Side-chain swaps in a minibinder against a DUF2742 protein

The target was a DUF2742 domain-containing protein from Actinomycetes.

Target sequence: MTEEGHLPTGAEIRAWAYSGDDEPEQDWDILIAWPENLPVLLEVIPDPACPLRARETLLSSLYCMVGHAQAKEDFRETARIAAQSGDAWLETWARRVREILDHPEAFNRKDWCGFPGYATKPAG

The binder began as this 67-residue minibinder: PLFNVNFKGRSVAQVVAIMAQFYLMYKGLKGDLDELDRDLEEKLKVLSPEDQEKIRKKYEEFKKENQ

Modelled complex:
């Protein structure tokens, strides 16, 4: 995809993740869930120095990529580390990643699309 | 449907990337690709006819490369 228009880059994703800022726009986790960004996701999600809120969003992005059929062992290890955080949201998303990797036939479009965490942004 | 995804105001490149991502997800998880395409066509309606056509061409090219 060599199109004009703004798509998030790995550098932008990393800068945002460590900034502590809110997501830059609606559907951010979907926009960054692109194969070229996988290295930065795998780098940042397991890093306890990264703010938990960003790690939660990035793990949601990784979940959106589980069907892309690459790096499944890396996905499992990243989810395993995230689940050790003690954070309920990271544990929940880590479980969802592992479950769908183990049981892709259980894919349910409604469950995948139904998480409300990206439906609301503070004051617009 | 794709509940939290809104194409209004997004560039052609952003929309194609989102559609391609969903295609890869559905294909890899053996989801209903016809259902996906119907949902995507409905969401495209918020864009100009010119942008819709550009997006469809790029999306079809992406699918051919990833069959």

The site on the target ran from an N-terminal loop around Leu7, past acidic Glu25 and Asp27, across a hydrophobic surface including Ile30, Leu31, Trp34, Cys64, Phe107 and Trp112. The binder laid its first helix along this surface, while its second faced target Arg109. All structures and outcomes described here were computed, so they are plausible predictions that no measurement has verified.

Mutant 1. The first swap changed binder glutamate 35, which formed a salt bridge with target Arg109, to tryptophan. With this swap, the predicted interaction was essentially undisturbed, and the starting design was retained. The tryptophan found no stable partner, and binder Asp39 also lost its bridge to Arg109. The binder shifted on the target, which may have offset those losses.

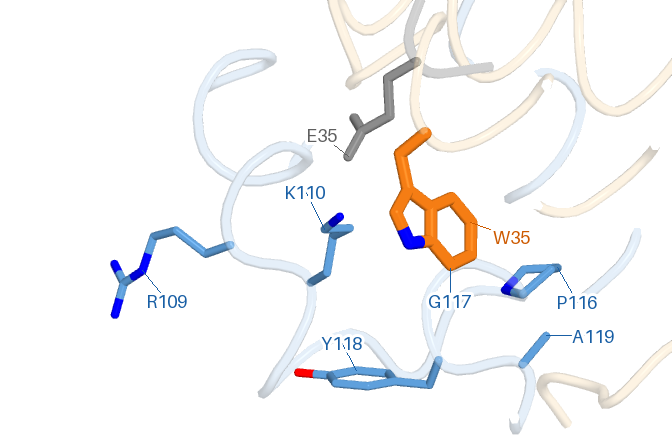
Glutamate 35 to tryptophan near target Arg109 and Tyr118, with the old side chain gray, the new one orange and target residues blue. These views use one predicted model apiece and draw its polar contacts as dashes; the text goes by what most predictions agree on, which may be fewer bonds.

Mutant 2. Binder alanine 13, which only grazed target Glu3, Glu4, Gly5 and Leu7, became lysine. If tested, this mutant would be expected to come out level with the starting design, so it was set aside. The lysine rested against target Leu7 but paired with neither glutamate, suggesting that merely placing opposite charges nearby added little.

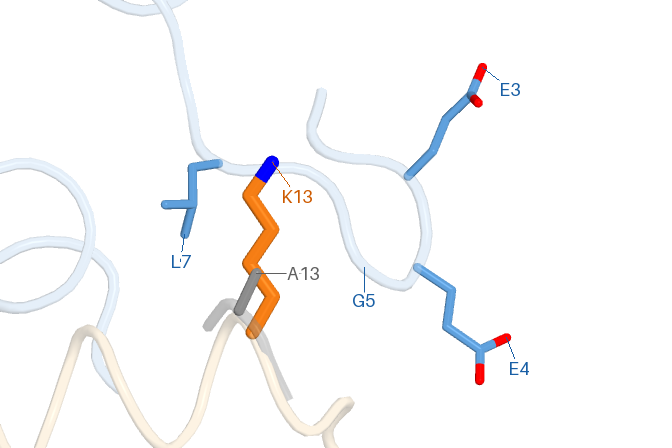
Alanine 13 to lysine beside target Glu3, Glu4, Gly5 and Leu7.

Mutant 3. Four binder swaps came together: phenylalanine 3 to isoleucine, alanine 17 to valine, isoleucine 18 to glutamate and leucine 29 to valine. On the target, the old residues had respectively brushed Cys113, touched Leu7 and Trp34, covered Ile30 and Leu31, and met Gly67, Pro104 and Phe107. Predicted binding strength seemed lower than for the starting design, which stayed. No reliable bound arrangement emerged. Putting a charge against hydrophobic Ile30 and Leu31 was a plausible cost, but no swap was isolated.

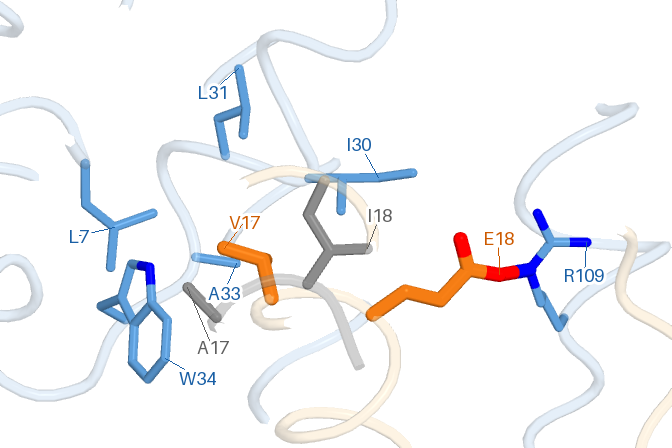
Alanine 17 to valine and isoleucine 18 to glutamate, with target Leu7, Ile30, Leu31 and Trp34.

Mutant 4. Binder alanine 17, lying against target Leu7 and Trp34, became arginine. The substitution enhanced predicted affinity, giving a new best design so far. Arginine kept both contacts and hydrogen-bonded to the backbone of target Leu31, while binder Phe3 and Leu24 gained contacts with target Arg109 and Trp34, respectively. Arginine probably suited this spot because its long stem could pack while its tip reached a backbone oxygen.

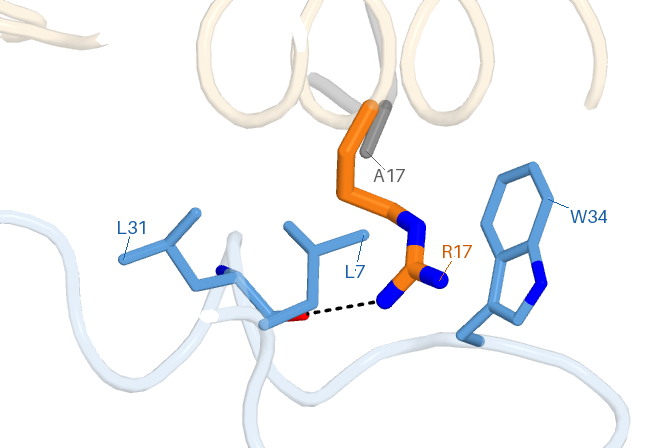
Alanine 17 to arginine among target Leu7, Leu31 and Trp34.

Mutant 5. This binder combined phenylalanine 3 to isoleucine, arginine 17 to tryptophan, glutamine 21 to histidine and leucine 36 to aspartate. The phenylalanine had touched target Arg109 and Cys113, the arginine Leu7, Leu31 and Trp34, and the glutamine Ala33, Trp34 and Cys64; the leucine had skimmed Arg109. Here the swaps sharply lowered modelled binding and were discarded. The binder could not be placed with confidence. Replacing flexible hydrogen-bond donors with rigid rings may have contributed.

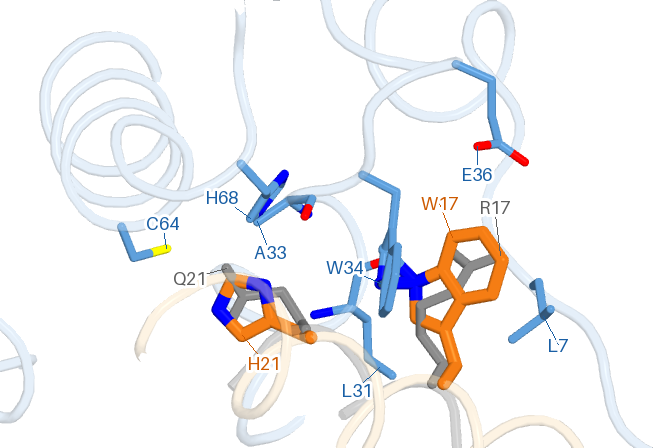
Glutamine 21 to histidine and arginine 17 to tryptophan, with target Leu31, Ala33, Trp34 and Cys64.

Mutant 6. Binder glutamine 21, which touched target Ala33 and Trp34 and hydrogen-bonded to the Cys64 backbone, was shortened to asparagine. The swap left the computed interaction about as strong as in the best design so far and was not kept. Asparagine instead touched target Ile30 and bonded to the Ala33 backbone. One backbone bond apparently substituted for another, amid mixed gains and losses elsewhere.

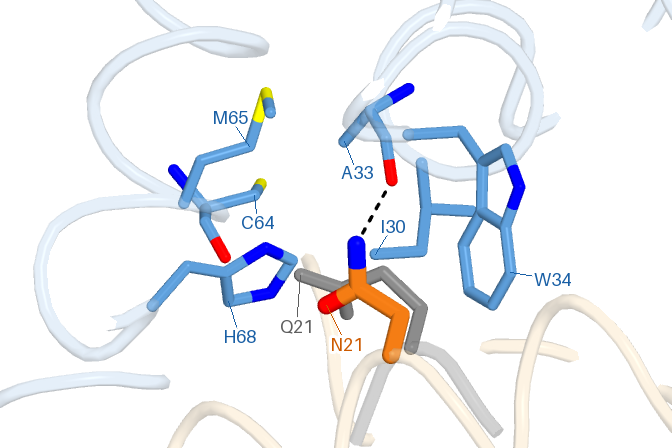
Glutamine 21 to asparagine near target Ile30, Ala33, Trp34 and Cys64.

Mutant 7. Binder arginine 17 became leucine, and leucine 24 became arginine. The former had engaged target Leu7, Trp34 and the Leu31 backbone, the latter Trp34 and His68. In a test, this mutant would be expected to fall far behind the best design so far, and it was dropped. The new leucine preserved the packing but could not hydrogen-bond to Leu31, while the new arginine added target Pro35. Binder Gln14 also lost its bond to target His6. The missing bonds may have mattered, though neither swap could be blamed alone.

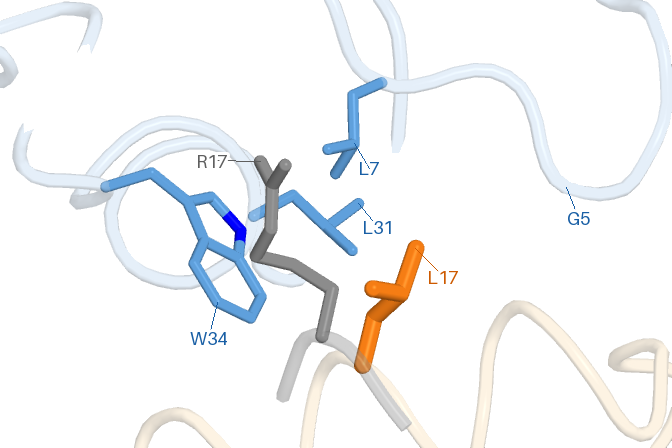
Arginine 17 to leucine with target Gly5, Leu7, Leu31 and Trp34.

Mutant 8. The binder swaps were asparagine 6 to aspartate, isoleucine 18 to leucine, glutamine 21 to asparagine and phenylalanine 22 to leucine. Position 6 had grazed target Asp27, position 18 had touched Ile30 and Leu31, position 21 Ala33, Trp34 and Cys64, and position 22 Ile30 and Trp112. Predicted binding strength seemed far higher than for the best design so far, and all four were carried forward. Binder Asn21 now hydrogen-bonded to the target backbone at Ile30, Leu31 and Ala33, and the backbone of binder Asp6 bonded to target Asp27. Binder Arg17 traded its bond to Leu31 for packing. Since asparagine alone had been neutral, the leucines, which kept their predecessors' partners, perhaps helped it settle closer.

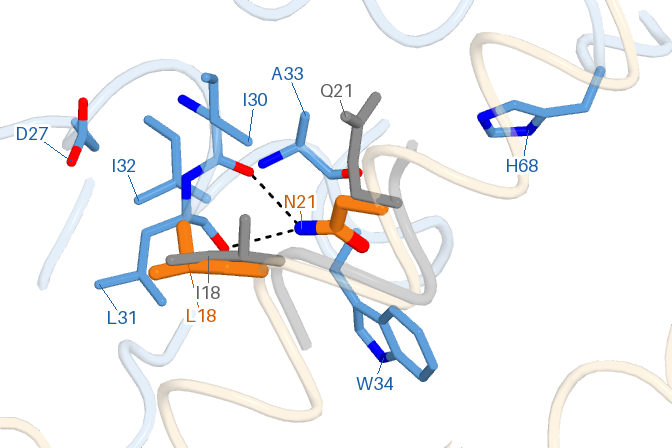
Glutamine 21 to asparagine and isoleucine 18 to leucine, with target Ile30, Leu31, Ala33 and Trp34.

Mutant 9. Binder leucine 2, at the fringe of target Trp112 and Cys113, became histidine, and leucine 29, nestled among target Gly67, Ile100, Pro104 and Phe107, became asparagine. The substitutions greatly reduced predicted affinity and were rejected. The histidine touched Cys113, but the asparagine retained only Phe107. Underfilling that hydrophobic pocket with a polar side chain was the likelier cause, although it was not examined separately.

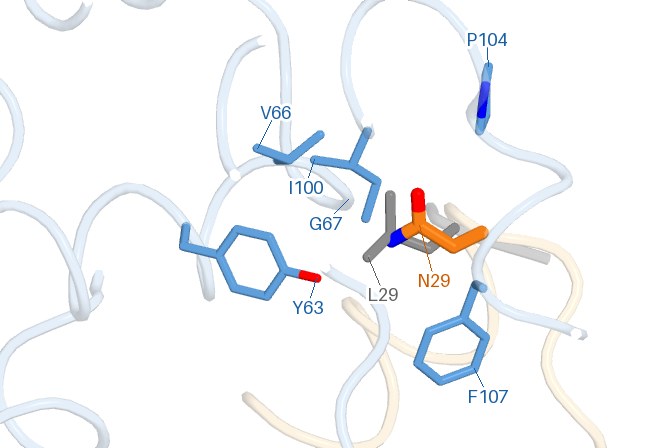
Leucine 29 to asparagine among target Gly67, Ile100, Pro104 and Phe107.

Mutant 10. Binder methionine 25, which lay against target Cys64, Phe107 and Trp112, became isoleucine. Here the swap lowered computed binding steeply, so methionine stayed. Isoleucine touched the same residues, and the contacts did not explain the drop. Its branched shape may have fitted less comfortably than methionine's flexible chain.

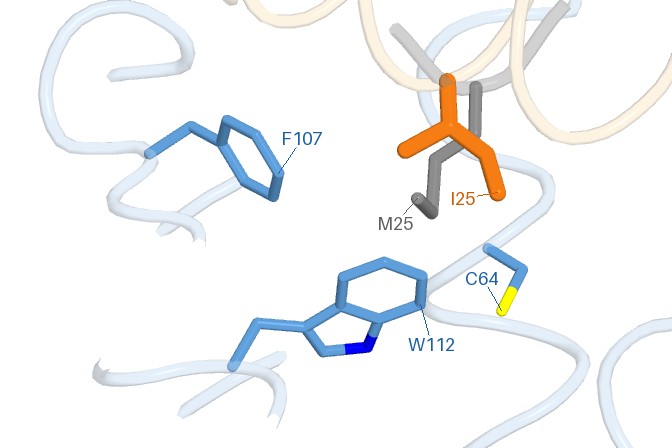
Methionine 25 to isoleucine beside target Cys64, Phe107 and Trp112.

Mutant 11. This binder carried glutamine 14 to arginine, asparagine 21 to aspartate, glycine 28 to serine and glycine 31 to alanine. The glutamine had bonded to the target backbone at His6, and the asparagine at Ile30, Leu31 and Ala33; the glycines had made only glancing contact. Due to these swaps, the predicted interaction was severely undermined, and none was kept. Without a dependable complex the cause was uncertain, but aspartate's side chain lacks the hydrogen-bond donor that asparagine offered to backbone oxygens.

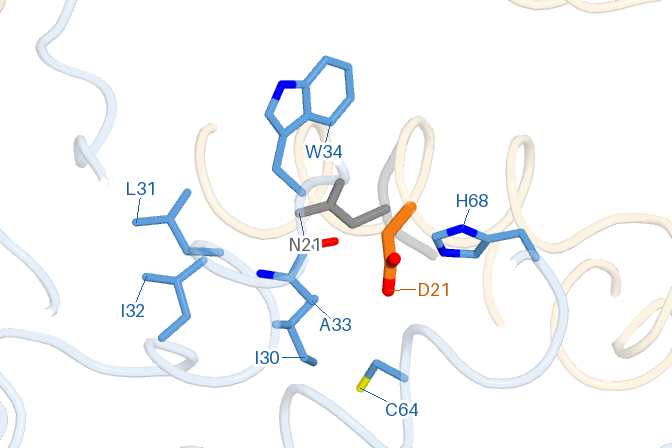
Asparagine 21 to aspartate, overlaid on the earlier design's pose, with target Ile30, Leu31 and Ala33.

Mutant 12. Binder aspartate 39, salt-bridged to target Arg109, became asparagine. If tested, this mutant would be expected to trail the best design so far by a wide margin, so aspartate remained. Asparagine, similar in size but uncharged, held no lasting contact with the target. The charge pair thus appeared important in this arrangement, although the repositioned binder of mutant 1 had tolerated its loss.

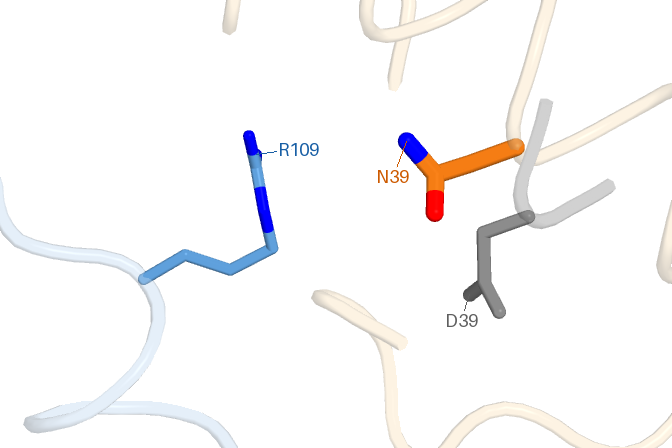
Aspartate 39 to asparagine with target Arg109.

Mutant 13. The binder received asparagine's successor at position 6, aspartate, swapped to tyrosine, along with alanine 13 to tryptophan, arginine 17 to phenylalanine and leucine 22 to valine. On the target, the old residues had respectively bonded to Asp27, skimmed the N-terminal loop, touched Leu7, Leu31 and Trp34, and met Ile30 and Trp112. Modelled binding strength seemed far lower than for the best design so far, which stood. No trustworthy placement was found, so crowding by the new aromatic rings remained only a guess.

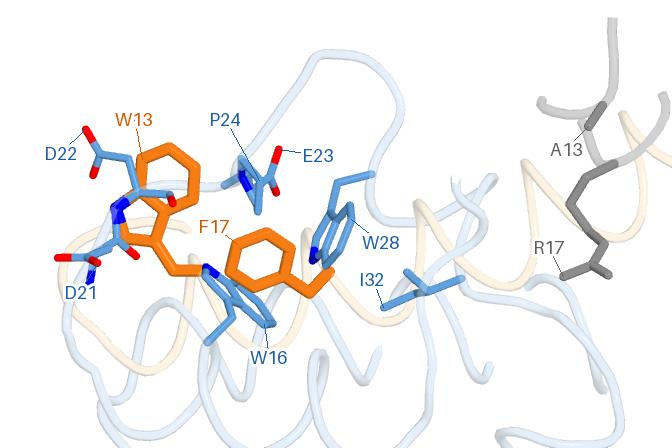
Arginine 17 to phenylalanine and alanine 13 to tryptophan, overlaid on the earlier design's pose, with target Trp16, Pro24, Trp28 and Ile32.

Mutant 14. Binder serine 11, which scarcely reached target Glu3, Glu4 and Gly5, and glutamate 35, salt-bridged to target Arg109, both became tyrosine. The substitutions strongly reduced predicted affinity and were discarded. Binder Tyr11 leaned on target Glu4 and Gly5, and binder Tyr35 hydrogen-bonded to Arg109, but the salt bridges from positions 35 and 39 disappeared. Their loss may have hurt, as in mutant 12, yet mutant 1 had tolerated it, and Tyr11 could also have been responsible.

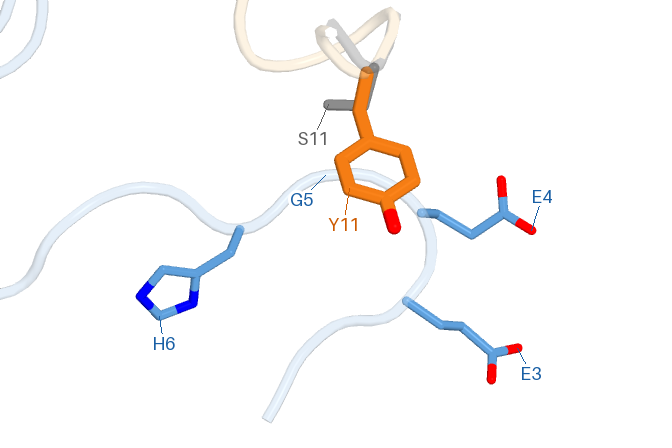
Serine 11 to tyrosine near target Glu3, Glu4, Gly5 and His6.

Mutant 15. Binder arginine 17, in contact with target Leu7, Leu31 and Trp34, was returned to alanine. Here the swap greatly lowered predicted binding, so arginine stayed. Alanine no longer reached Leu31, and binder Asn21 lost its bond to target Ala33. Arginine's reach therefore seemed useful even without its own backbone bond, perhaps because it steadied the neighbouring asparagine.

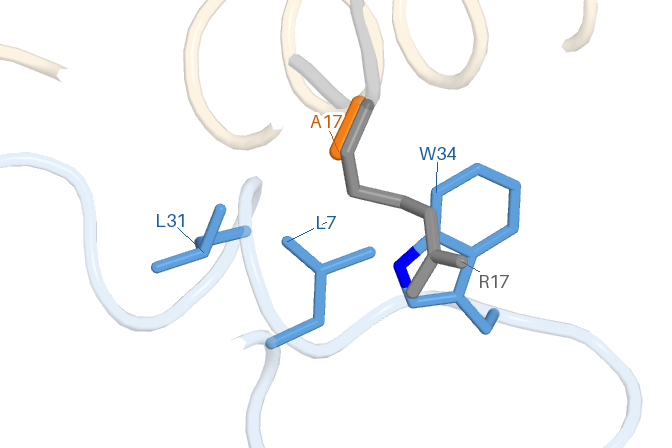
Arginine 17 to alanine among target Leu7, Leu31 and Trp34.

Mutant 16. Binder phenylalanine 3, touching target Arg109, Trp112 and Cys113, became tyrosine, and glutamine 14, bonded to the target His6 backbone, became valine. Due to these swaps, the predicted interaction was reinforced, and both were kept. Tyrosine lay against Trp112 and Cys113, and its backbone hydrogen-bonded to that of Cys113. Valine made little contact, but binder Arg10 and Ala13 gained packing against target Gln26 and Gly5, respectively. A subtle resettling may explain the gain, which could not be assigned to either swap.

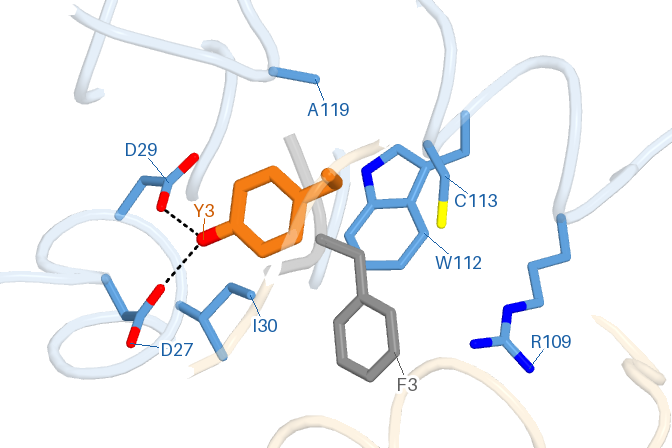
Phenylalanine 3 to tyrosine with target Arg109, Trp112 and Cys113.

Mutant 16 was the best design overall, predicted to bind far better than the start: PLYNVDFKGRSVAVVVRLMANLYLMYKGLKGDLDELDRDLEEKLKVLSPEDQEKIRKKYEEFKKENQ

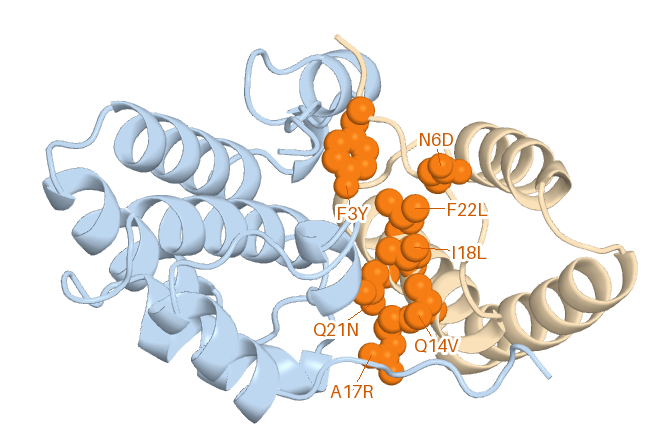
The final complex, with the target pale blue, the binder pale orange and side chains that differ from the start as orange spheres.

The predictions favored a first helix that combined hydrophobic packing with hydrogen bonds to the target's backbone. At binder position 17 they preferred a long arginine spanning target Leu7, Leu31 and Trp34. At 21 they favored asparagine bonding to target Ile30, Leu31 and Ala33, though the gain appeared only alongside binder Asp6, Leu18 and Leu22. Flexible methionine at 25 suited target Cys64, Phe107 and Trp112, and leucine at 29 filled the pocket by target Ile100 and Pro104.

Around this core, the favored design matched charges, with binder Arg10 facing target Glu25 and Asp27, and binder Glu35 and Asp39 facing target Arg109; the evidence was clearest for Asp39. Binder Tyr3 and Val14 were favored as a pair. The predictions argued directly against alanine at 17, isoleucine at 25 and asparagine at 39. More tentatively, because those swaps came in groups, they discouraged acidic side chains at 18 or 21, a polar one at 29, and hydrophobic replacements for the arginine at 17.